# Mutating a minibinder against a Bacteroides DUF4248 protein

The surface covered by the binder was a largely helical face of a DUF4248 domain-containing protein from Bacteroides, where a nonpolar patch lay between charged side chains. The binder was a 64-residue miniprotein. All structures and outcomes here were computed predictions, and none was tested by experiment.

Target sequence: MKQTDYEWMLFGCHPVSDVAMAYCSCEHATSSTRAFRKLVKLYPRLYEALCRYGYTERTTTLVPLQIAAIIREWGMPGEAFLEGQKRFKEEKY

Starting binder sequence: SNARRRRRALLLANVDIGLDVMEEAHGDDTKEELLERGKRIAKERGLSDDEIRMFLPFFAAQIQ

In silico complex, binder last:
Amino acid sequence: MKQTDYEWMLFGCHPVSDVAMAYCSCEHATSSTRAFRKLVKLYPRLYEALCRYGYTERTTTLVPLQIAAIIREWGMPGEAFLEGQKRFKEEKY
Amino acid sequence: SNARRRRRALLLANVDIGLDVMEEAHGDDTKEELLERGKRIAKERGLSDDEIRMFLPFFAAQIQ
């Protein structure tokens, strides 16, 4: 079943792998998690906020304030402004 | 639906309010002070009393 409603991100704690799958859409959760960890480091404001609320490379569960920082920076998964991230990764013709 | 769209907007407002409150928080702020600050900001941003009742449990868990 294709998930198109990411409301679950708006409350509670969630595994990094679940959040990574929402934004990165790799074939496997471990690949998505690795991509996610690399991607957040490219956004200094976001990375600083994540670390302020306890994020490390060993973090396996994101807390609500960390998830809030992600949503503030990137918006909800599947939102239009994430289109710029896709275009950065993929050449658009 | 209108109800789903309203709920999503409420939860997104909570994301912003939670970050704003915690970015301004001081080390000696109590949880009660943070909760009242969040409620005040929610009212300023136009949330109704019913919306604030729905919002507060999520906000409280967020700033834990």

In the starting model, the binder's first helix laid L11, L12, V15, L19 and M22 across a patch that included target L10, F11, L65, A68, I71 and M76. Binder R4, R7 and R8 formed salt bridges with target D5, E7 and E79, respectively, while binder E23 paired with target R72. From the third helix, binder F58 rested on target F11, and binder Q62 on target P64 and L65.

Each round mutated the baseline, meaning the best design up to that point. Mutated positions always refer to the binder.

## The charged edges

Round 1 evaluated E to A at position 23 together with F to H at position 58. This binder was predicted to bind more weakly than the baseline. Binder E23 had formed a salt bridge with target R72, whereas alanine only grazed target R52 and Y53. Histidine, smaller and more polar than phenylalanine, kept little of the contact with target F11. Either loss could have been responsible, and neither mutation was kept.

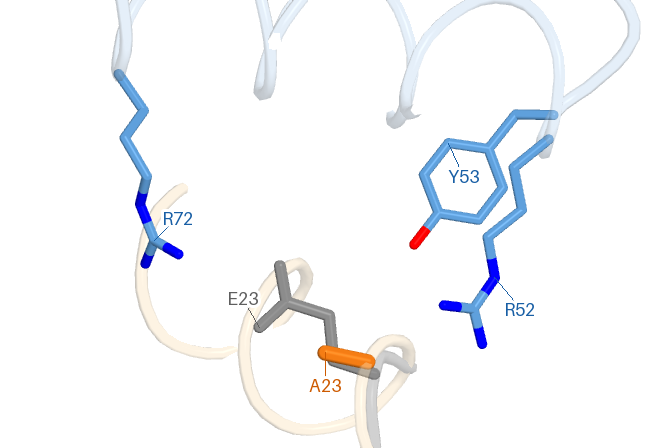
E to A at position 23 is shown with target R52, Y53 and R72, with the old side chain gray, the new one orange and target residues blue, as in all close-ups. Each close-up shows one of several predicted models, with close polar atoms joined by dashes; the discussion ignores those that don't recur across predictions.

Round 2 changed R to L at position 8. According to the prediction, this variant bound the target far worse than the baseline. The arginine had paired with target E79, which an uncharged leucine cannot do. However, the variant could not be placed reliably on the target, so the cause remained uncertain. The starting design stayed the baseline.

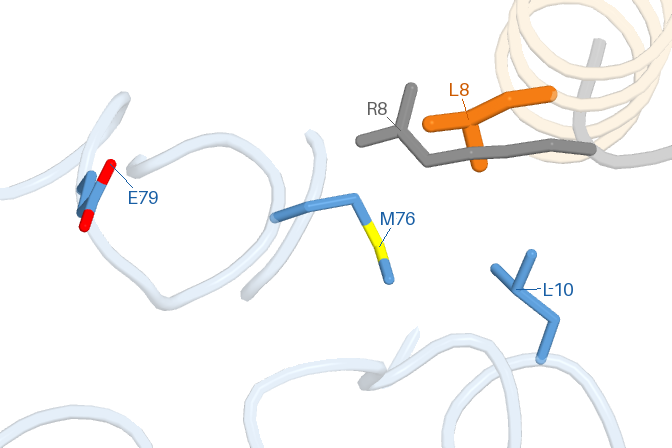
R to L at position 8 is shown with target L10, M76 and E79.

## The nonpolar middle

Round 3 combined R to A at position 5 with V to I at position 15. Predicted binding was better than that of the baseline. Position 5 had no lasting contact with the target as either residue. Binder V15 had sat against target A68 and I71, and the isoleucine sat against target L10 and A68. Its extra carbon may have filled the patch better, though alanine also favors helices and thinned a crowded run of arginines. The two effects could not be separated, and both mutations entered the baseline.

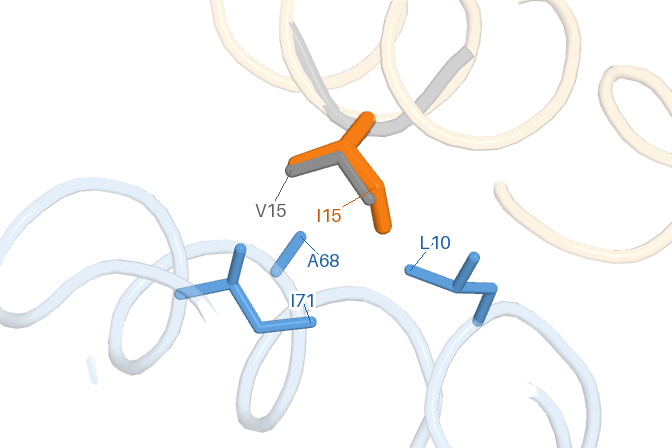
V to I at position 15 is shown with target L10, A68 and I71.

Round 4 evaluated L to I at position 19 and Q to Y at position 62. This binder was expected to bind far more weakly than the baseline. Binder L19 had nestled against target A68, A69 and R72, and binder Q62 against target P64 and L65. The variant had no dependable binding mode. Isoleucine branches closer to the backbone and tyrosine is much bulkier than glutamine, so either might have fitted poorly. Both were dropped.

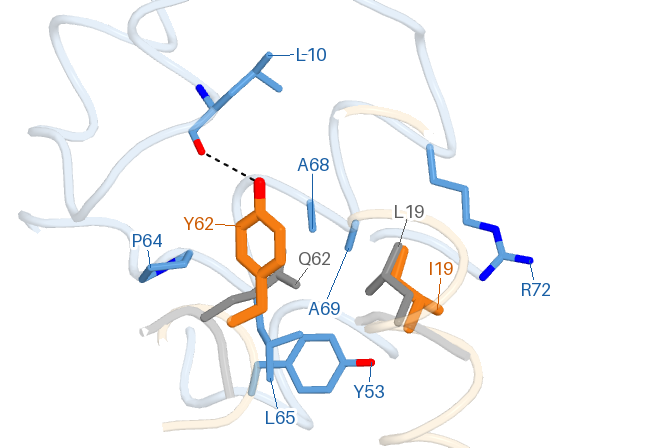
L to I at position 19 and Q to Y at position 62 are shown with target L10, Y53, P64, L65, A68, A69 and R72.

## Along the first helix

Round 5 changed R to L at position 8, now on the round 3 design. According to the prediction, the variant bound far worse than the baseline. In this baseline, binder R8 no longer paired with target E79 and only brushed target L10 and M76, so losing that salt bridge could not be the explanation. The leucine made only slight contact with target E7, and a hydrogen bond from binder D16 to target R72, involving the backbone, disappeared. The helix may have settled differently. The mutation was discarded.

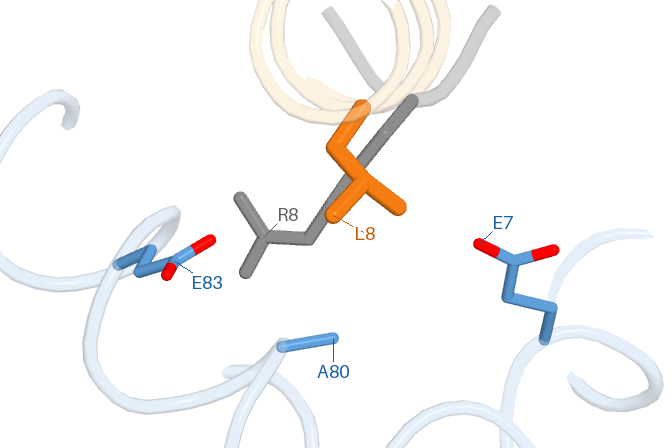
R to L at position 8 is shown with target E7, A80 and E83, with the old binder laid onto the new pose.

Round 6 paired R to L at position 8 with M to Q at position 54. Modelled binding was far worse than that of the baseline. The leucine traded the arginine's faint contacts for a faint one with target A80, and position 54, in the third helix, made no regular contact before or after. Binder F58 gained target L10, but binder L11 lost target F11, binder L12 lost target M76, and the bond from binder D16 to target R72 vanished again. Round 5 suggested that the leucine was enough to account for a decline. The baseline was unchanged.

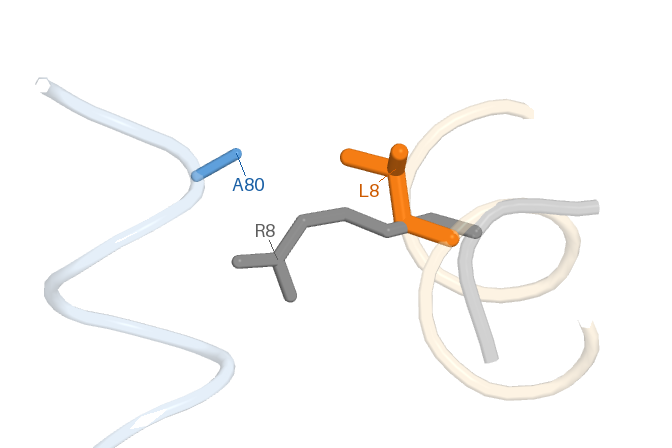
R to L at position 8 is shown with target A80, with the old binder laid onto the new pose.

Round 7 evaluated A to R at position 13. This binder was predicted to bind more strongly than the baseline. Neither residue touched the target consistently, although binder R8 now rested against target M76. The contacts did not clearly explain the gain, and a longer-range effect of the added positive charge was only a possibility. The arginine was carried forward.

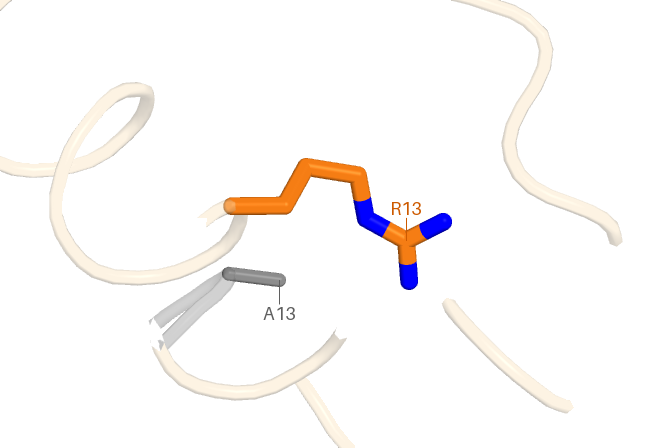
A to R at position 13 is shown, with no target residue near enough to be drawn.

## The ends of the binder

Round 8 changed R to M at position 4 and Q to D at position 62. According to the prediction, this variant bound far worse than the baseline. Binder R4 had formed a salt bridge with target D5, and binder Q62 had leaned on target P64. No trustworthy complex emerged. Methionine removed the charge facing target D5, while aspartate put a short, charged side chain beside a nonpolar ring, and either could have been costly. Neither was retained.

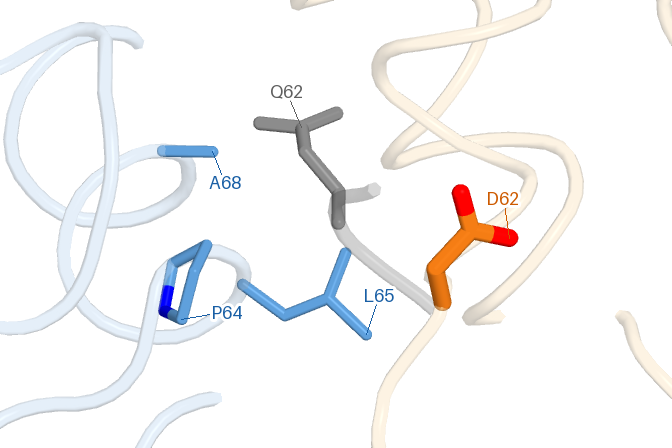
Q to D at position 62 is shown with target P64, L65 and A68, with the variant laid onto the earlier design's pose.

## The first helix and the target's C-terminal helix

Round 9 combined R to L at position 8 with N to S at position 14. Predicted binding was better than that of the baseline. Where the arginine had met target M76, the leucine lay against target E7 and the aromatic ring of target F81, a suitable partner for a nonpolar side chain. Position 14 had no persistent contact in either form. Elsewhere, binder R4 gained a salt bridge with target E7, and binder R13 came to lie against target F88.

The same leucine had fared badly in rounds 2, 5 and 6, so its value apparently depended on context. Binder S14, the recently added R13, or both may have allowed the helix to sit differently, but no variant distinguished these possibilities. Both mutations joined the baseline.

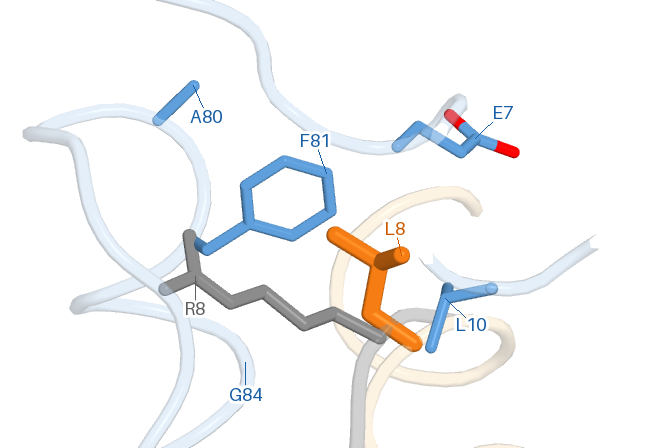
R to L at position 8 is shown with target E7, L10, A80, F81 and G84, with the old binder laid onto the new pose.

Round 10 evaluated R to Q at position 4 and A to Y at position 9. This binder was computed to bind far more weakly than the baseline. Binder R4 had bridged to target D5 and E7, and binder A9 had fitted against target R87. The variant's placement was too uncertain to interpret. Glutamine cannot form salt bridges, and tyrosine may have been too large for the space alanine occupied. Both were rejected.

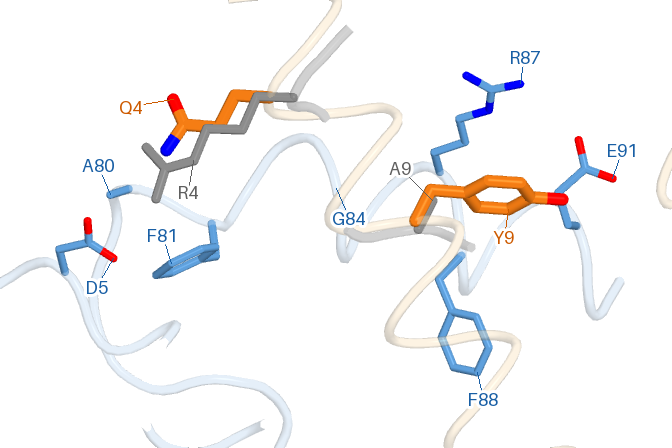
A to Y at position 9 and R to Q at position 4 are shown with target D5, A80, F81, G84, R87, F88 and E91.

Round 11 changed A to H at position 5 and R to L at position 6. According to the prediction, this variant bound about as well as the baseline. Binder A5 had skimmed target E83, G84 and R87, and binder R6 had held its positive charge near that of target R87. Neither replacement made a sustained contact. Removing the possible repulsion brought no net benefit, suggesting that these positions mattered little or that the effects cancelled. The baseline stood.

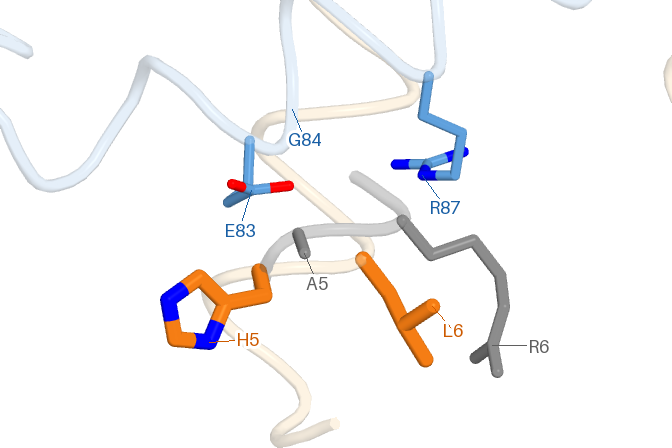
A to H at position 5 and R to L at position 6 are shown with target E83, G84 and R87.

Round 12 paired A to W at position 5 with D to I at position 16. Expected binding was far worse than that of the baseline. Binder A5 had been only lightly engaged, as had binder D16 with target R72 and F88, yet the variant found no convincing position. Tryptophan may have needed more room than the histidine of round 11, or the aspartate's charge near target R72 may have mattered. Neither mutation was adopted.

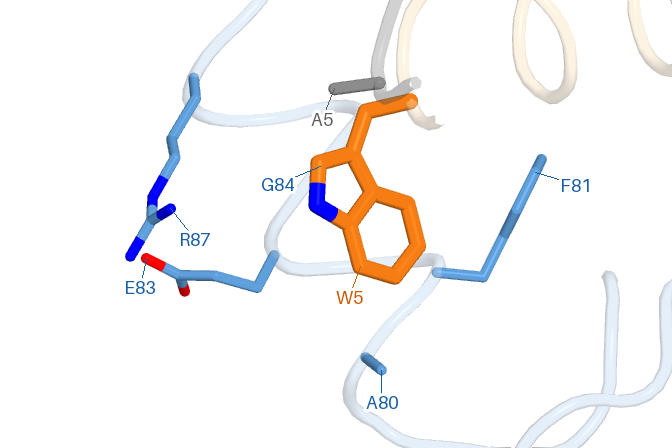
A to W at position 5 is shown with target A80, F81, E83, G84 and R87.

Round 13 evaluated L to N at position 8 and L to F at position 11. This binder was predicted to bind far more weakly than the baseline. Binder L8 had contacted target E7 and F81, and binder L11 had contacted target L10. The variant gave no reliable structure of the complex. Polar asparagine was plausibly a poor partner for target F81 in this arrangement, and phenylalanine may have crowded target L10. Both leucines stayed.

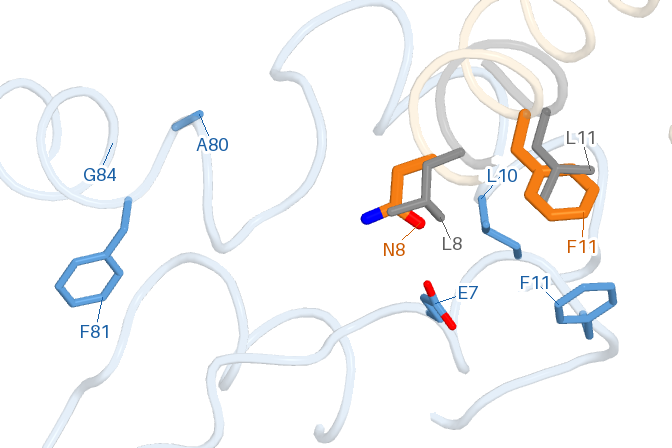
L to N at position 8 and L to F at position 11 are shown with target E7, L10, F11, A80, F81 and G84.

Round 14 changed R to H at position 13. According to the prediction, this variant bound far worse than the baseline. The arginine had lain against target F88 and formed a salt bridge with target E91. Histidine kept the ring contact but offered target E91 only a hydrogen bond. Binder L19 gained target A69 and binder E23 paired with target R52, while binder Q62 lost target P64. With round 7, this single mutation suggested that a long, positively charged side chain suited the position. The arginine remained.

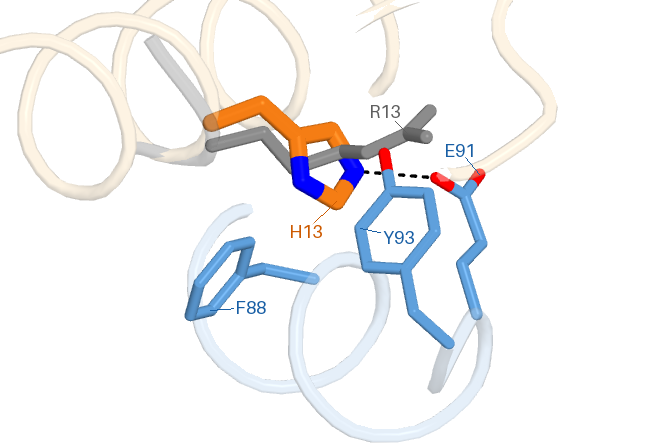
R to H at position 13 is shown with target F88, E91 and Y93.

## Around the target's N-terminal helix and P64

Round 15 combined R to Y at position 7 with L to V at position 8. Modelled binding was far worse than that of the baseline. Binder R7 had formed a salt bridge with target E7, whereas tyrosine only grazed target E7 and F11. The shorter valine kept target F81 but met target G84 in place of E7. Binder L19 again gained target A69, and binder Q62 again lost target P64. Weakening the hold on target E7 was a plausible cause, to which both mutations contributed. Neither was kept.

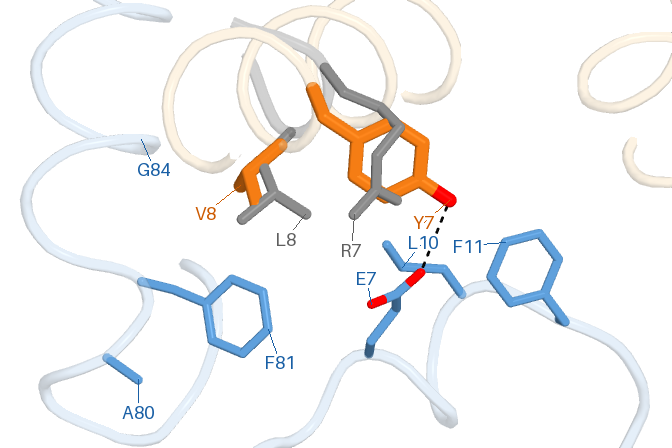
L to V at position 8 and R to Y at position 7 are shown with target E7, L10, F11, A80, F81 and G84.

Round 16 evaluated L to P at position 11 and Q to N at position 62. This binder was expected to bind far more weakly than the baseline. Proline still contacted target L10, as leucine had, while the shorter asparagine only brushed target P64 and L65. Binder R4 exchanged its salt bridges with target D5 and E7 for a hydrogen bond to the backbone of target D5. Binder R13 lost target F88, and binder L19 gained target A69. Proline lacks the amide hydrogen a helix needs and may have distorted it, although its effect was not isolated. Both mutations were dropped.

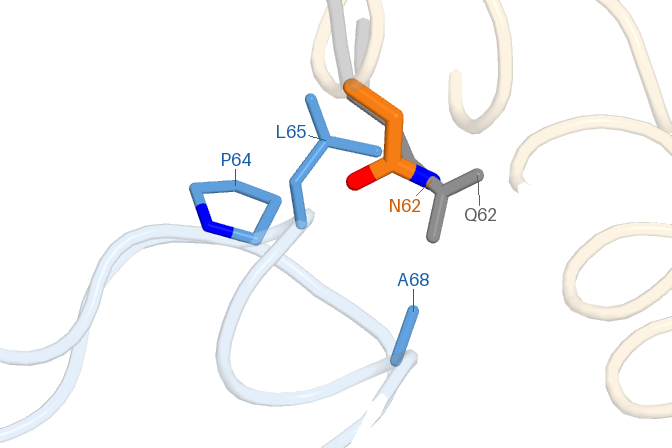
Q to N at position 62 is shown with target P64, L65 and A68.

## The interface as a whole

The best design was the one from round 9. It carried R to A at position 5, R to L at position 8, A to R at position 13, N to S at position 14 and V to I at position 15. It was predicted to bind far better than the starting design, and its interface was modelled with confidence.

Final binder sequence: SNARARRLALLLRSIDIGLDVMEEAHGDDTKEELLERGKRIAKERGLSDDEIRMFLPFFAAQIQ

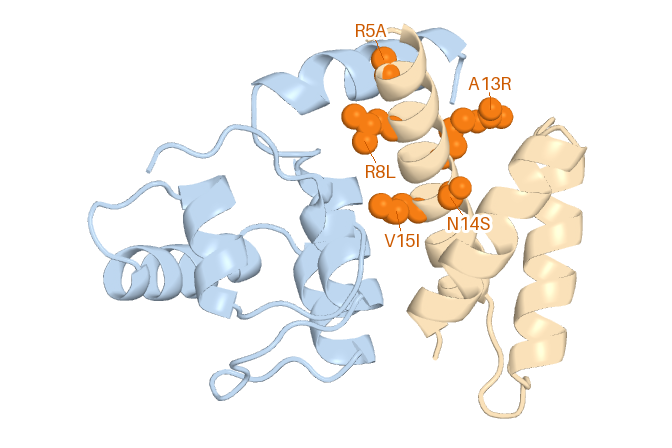
The whole final complex is shown with the target pale blue, the binder pale orange and the side chains that differ from the start as orange spheres.

The predictions favored a helix with an aliphatic face and complementary charges around it. In that face, binder L11 met target L10, binder L12 met target Q85 and F88, binder I15 met target A68 and I71, binder L19 met target A68 and R72, and binder M22 met target L65. Leucine at position 8 suited target F81, but was favored only with binder R13 and S14 present. From the third helix, binder F58 covered target L10 and F11, binder Q62 rested on target P64, and binder I63 on target L65.

At the edges, the predictions favored arginine at positions 4 and 7, facing the acidic patch of target D5 and E7, and at position 13, beside target F88 and E91. Glutamate at position 23 matched target R45 and R72. Position 13 had the clearest support, because it was mutated alone.

The predictions disfavored variants that neutralized those charges, put large aromatic rings at positions 5, 9 or 11, shortened L8, replaced Q62 or introduced proline into the first helix. These warnings came from paired mutations, so they applied more firmly to the combinations than to any one residue.